Side-chain replacements in an antibody Fv against a glyoxalase-family protein

The target is a glyoxalase/fosfomycin resistance/dioxygenase domain-containing protein from Bacillota.

Target sequence: MSKLYPYIYCEDARKQAAFYAEALGGAIESVQTYEAFPGANNPNGVLHLVLQAAGQTFYMADAETVRRGNGMDLVLEFATEEEAAQAFGRLSEGGSVIMKFERMFWGAMFGRLIDPFGVRWQISAEPSV

Starting Fv, numbered sequentially along each chain: VH: QVQLQESGPGLVKPSETLSLTCTVSGFSISGYSLHWVRQAPGKGLEWLGVILSDGKTFYNTPFTSRLTISVDTSKNQFSLKLSSVTAADTAVYYCARSAFHVFDHWGQGTLVTVSS VL: EIVLTQSPDFQSVTPKEKVTITCRASQSVDDILHWYQQKPDQSPKLLIKHASELASGIPSRFSGSGSGTDFTLTINSLEAEDAATYYCQQFLIVPYTFGQGTKLEIK

All structures and binding changes come from a computational model's assessment of each variant's interface, not from measurement.

The first trial, heavy-chain H101R with light-chain I93Q, is predicted to bind far more weakly than the starting design, which remains the parent sequence. H101 lies against target helix residues A18, A21 and E22 and hydrogen-bonds to the A18 backbone. Arginine loses that bond and the A21 contact, although its backbone bonds to E22. Q93 still meets target I28 and V31, but its polar amide may suit them poorly.

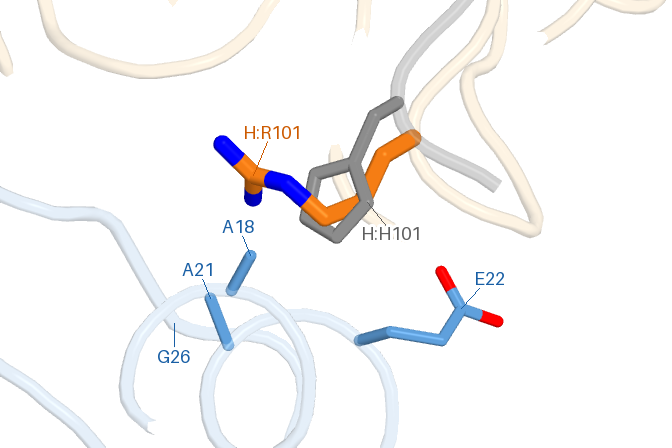
Heavy-chain H101R beside target A18, A21 and E22, with the old side chain gray, the new one orange and target residues blue. Dashes in these pictures mark polar contacts in a single prediction; the text follows the consensus of the predictions, so the two can differ.

Heavy-chain H101L with light-chain V94T scores about level with the parent sequence and is not kept. Leucine covers the same helix residues without the bond to target A18, and heavy-chain F100 loses its backbone bond to target E22. T94 preserves the backbone pairing with target I28 and adds bonds to the I28 and E29 backbone, which may compensate.

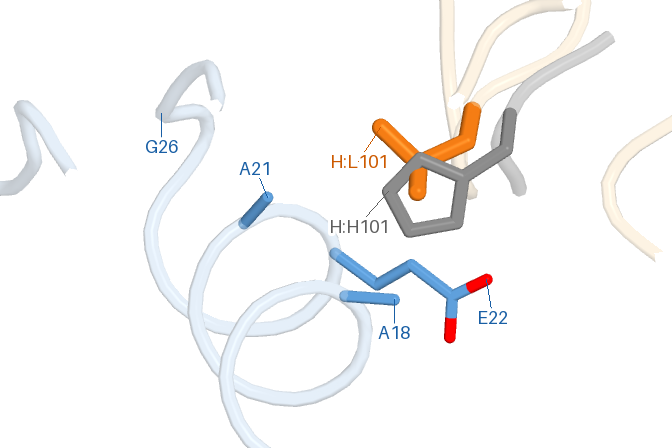
Heavy-chain H101L beside target A18, A21 and E22.

Heavy-chain D54L/F58N is predicted to impair binding. L54 trades a hydrogen bond to the target G55 backbone for contact with target A54 and E83. The F58 ring spans target strand residues A27, E29 and Q52, whereas the smaller, polar asparagine only grazes E29. A new bond from heavy-chain K56 to target Q52 apparently cannot offset these losses.

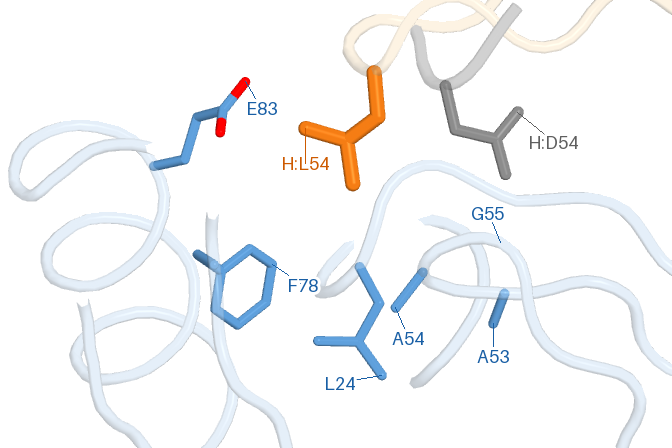
Heavy-chain D54L near target A54, G55 and E83.

Heavy-chain S53T with light-chain I93V is predicted to improve binding. Where serine hardly reaches the target, threonine hydrogen-bonds to the backbone of target G25. Valine remains against target I28 and V31 and also meets S30. Either conservative replacement could supply the gain, and both enter the parent sequence.

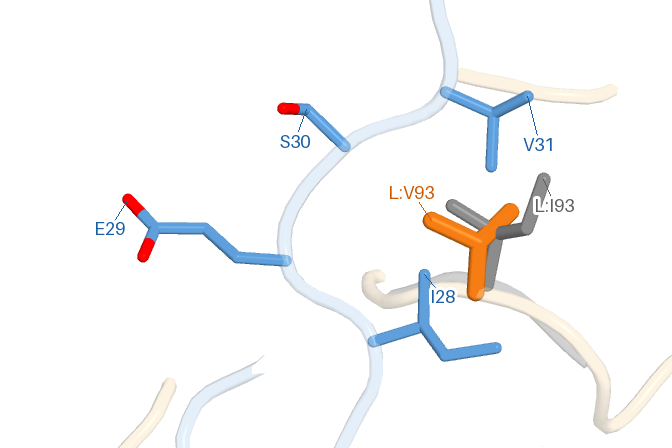
Light-chain I93V against target I28, S30 and V31.

Heavy-chain S33Y/F58N with light-chain I32D scores far below the parent sequence. S33 and I32 sit at the edge of contact with target G25 and A18, respectively, where a bulky ring or a charge might fit badly. The variant cannot be placed reliably, so this is conjecture.

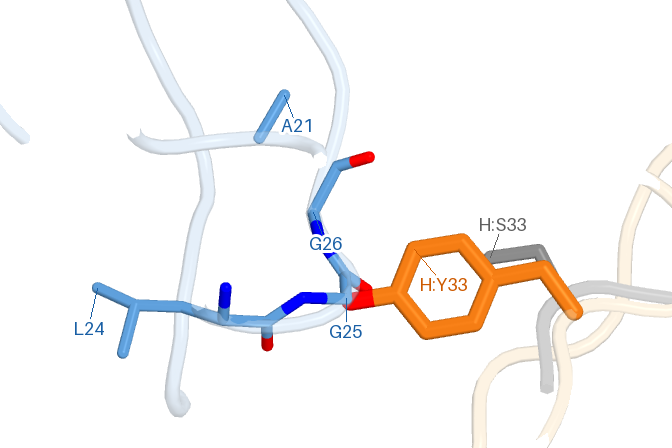
Heavy-chain S33Y, laid onto the earlier design's pose, near target A21, G25 and G26.

Heavy-chain F58Y/H101L is predicted to diminish binding. Tyrosine hydrogen-bonds to target E29 but leaves A27 and Q52, while leucine again forfeits the bond to target A18. Heavy-chain T53 and F100 also lose hydrogen bonds, although S33 gains one. Since H101L is tolerated in another pairing, F58Y is the likelier liability, though it is not tested alone.

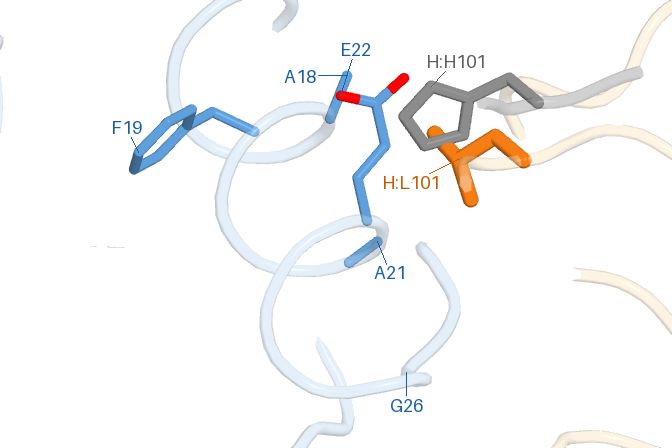
Heavy-chain H101L with target A18, A21 and E22.

Heavy-chain L52T/F58D/A99Y is predicted to destabilize the complex greatly. T52 retains target G26 but loses A27, and Y99 makes little contact despite its size. D58 brings a carboxylate close to target E29, where repulsion is plausible. The Fv shifts, and heavy-chain T53 and K56 lose their contacts with target G25 and Q52.

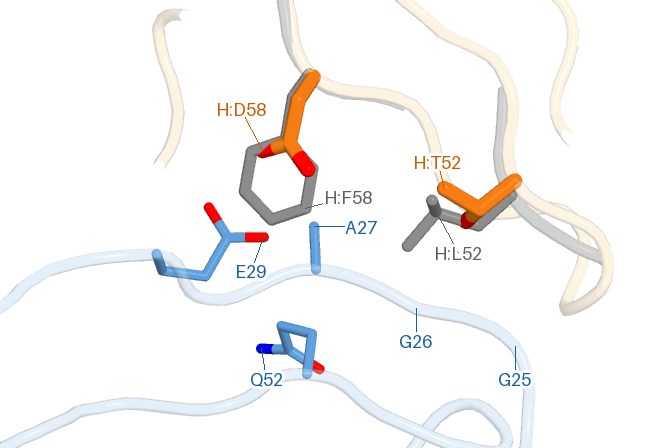
Heavy-chain L52T/F58D near target G26, A27, E29 and Q52.

Heavy-chain K56I with light-chain V93W is predicted to bind much more weakly. In the parent sequence, K56 rests on target Q52 and V93 lies along the target strand from I28 to V31. Tryptophan may be too large there, but the variant yields no dependable geometry to confirm this.

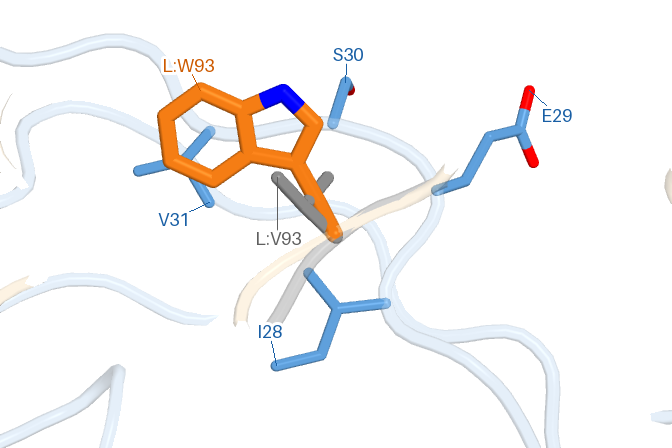
Light-chain V93W beside target I28, S30 and V31.

Heavy-chain F58Y/A99V with light-chain Y96S is predicted to impair binding severely. A99 and Y96 only brush target E22 and A27, respectively, whereas F58 is well engaged. The variant's placement is uncertain, so contacts cannot explain the loss.

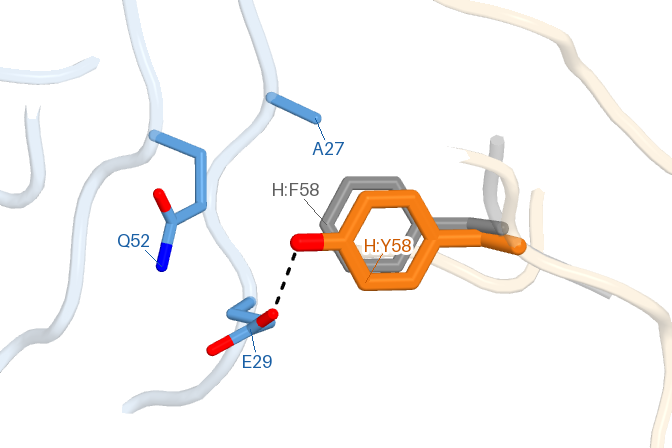
Heavy-chain F58Y near target A27, E29 and Q52.

Heavy-chain L52T with light-chain L92Q leaves predicted binding essentially unchanged, and the parent sequence stands. T52 again gives up target A27, while Q92 exchanges nonpolar contact with target I28 for a hydrogen bond to target R14. Heavy-chain D54 and light-chain Q27 gain bonds to the target backbone as heavy-chain T53, K56 and F58 lose contacts. The changes appear to cancel.

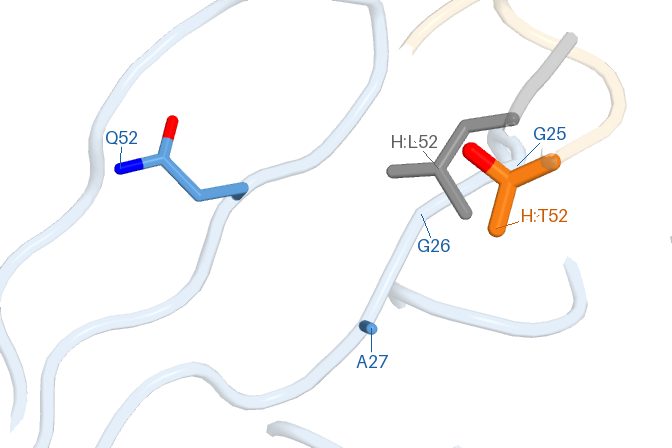
Heavy-chain L52T beside target G26 and A27.

Heavy-chain F58L/F100K is predicted to bind more tightly and becomes the parent sequence. L58 keeps only target E29, and K100 makes the same backbone bond and packing with target E22 as phenylalanine, so the contacts do not explain the gain. A positive charge near that glutamate may help, but the trial does not separate the replacements.

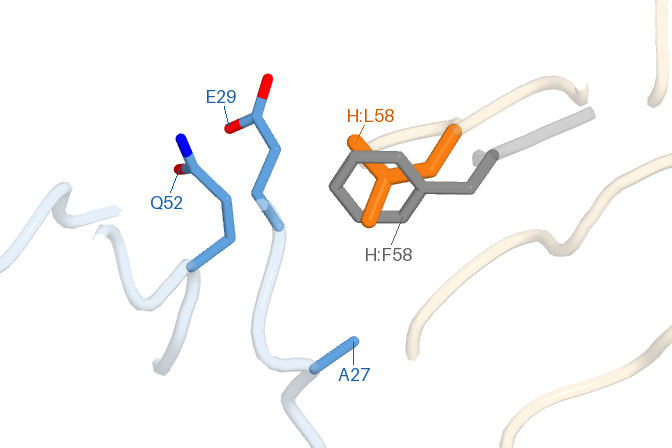
Heavy-chain F58L near target A27, E29 and Q52.

Heavy-chain S33R with light-chain L92P scores about the same as the parent sequence and is not retained. Arginine reaches much farther than serine, forming a salt bridge with target E22 and bonds to the backbone of target A21 and G26. Proline, however, largely abandons target R14 and I28, and heavy-chain K100 and light-chain V94 lose packing. These losses may mask a benefit from the new polar contacts.

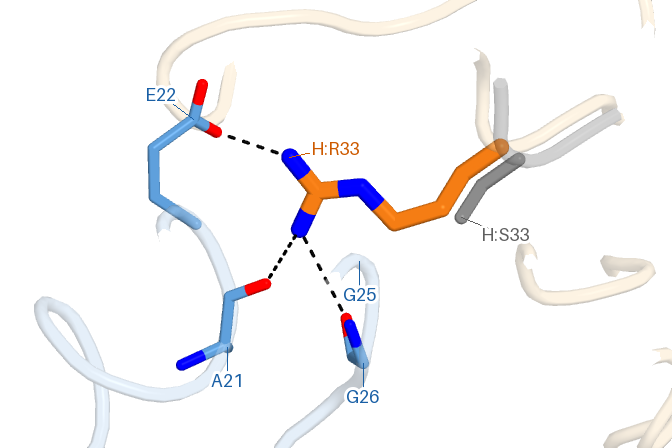
Heavy-chain S33R among target A21, E22, G25 and G26.

Heavy-chain H101I with light-chain L92V is predicted to diminish binding sharply. Isoleucine loses target A18 and A21, keeping only E22, and the shorter valine scarcely reaches target R14 and I28. These beta-branched side chains seem to loosen the fit at both sites.

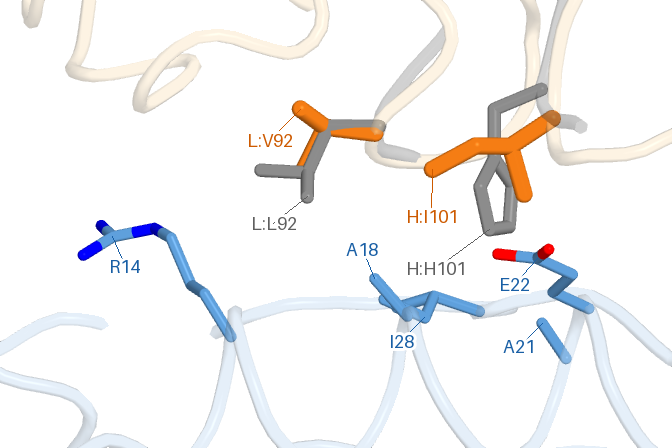
Heavy-chain H101I and light-chain L92V with target R14, A18, A21, E22 and I28.

Heavy-chain S33N/D54S with light-chain D30I is predicted to boost binding, and all three replacements are kept. N33 gains a hydrogen bond to the target G26 backbone, while S54 gives up the bond to target G55. I30 removes a negative charge near target D12 and lies against target K15 as well as R14, both of which offer long aliphatic stems. Relieved repulsion, added packing and the new bond could each contribute.

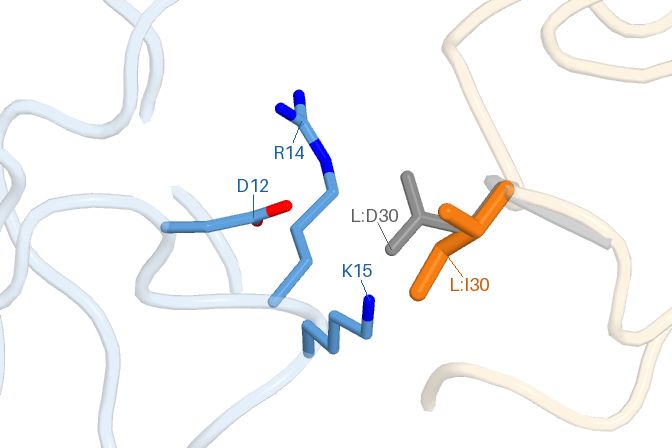
Light-chain D30I beside target D12, R14 and K15.

The best design carries heavy-chain S33N/S53T/D54S/F58L/F100K and light-chain D30I/I93V. Its interface is modelled with confidence, and it is predicted to bind far more tightly than the starting Fv.

Final sequence: VH: QVQLQESGPGLVKPSETLSLTCTVSGFSISGYNLHWVRQAPGKGLEWLGVILTSGKTLYNTPFTSRLTISVDTSKNQFSLKLSSVTAADTAVYYCARSAKHVFDHWGQGTLVTVSS VL: EIVLTQSPDFQSVTPKEKVTITCRASQSVIDILHWYQQKPDQSPKLLIKHASELASGIPSRFSGSGSGTDFTLTINSLEAEDAATYYCQQFLVVPYTFGQGTKLEIK

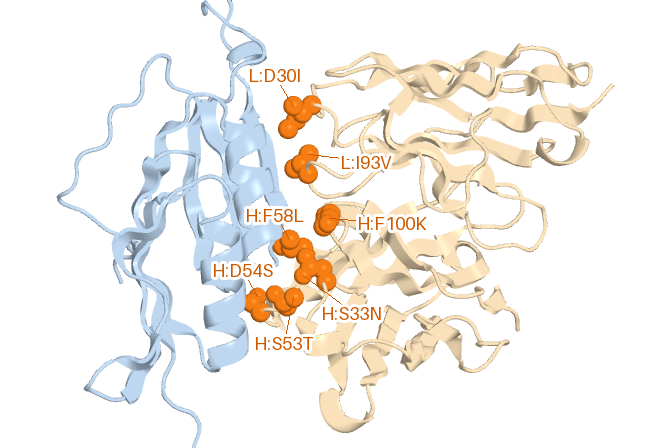
The final complex, with the target pale blue, the Fv pale orange and side chains that differ from the start as orange spheres.

The predictions favor a binder that covers both the target's helix and its neighboring strand, although every preference is inferred from combined replacements. On the helix, they favor heavy-chain H101, reaching target A18 and A21, with K100 beside target E22 and a nonpolar light-chain residue 30 against target R14 and K15. Along the strand, they favor aliphatic side chains at light-chain 92 and 93 and heavy-chain 58, with light-chain 94 paired to the target I28 backbone. Small polar residues at heavy-chain 33 and 53 suit the backbone of target G26 and G25.

The predictions argue against carboxylates near target D12 or E29, asparagine or tyrosine at heavy-chain 58, arginine or isoleucine at heavy-chain 101, and glutamine or tryptophan at light-chain 93.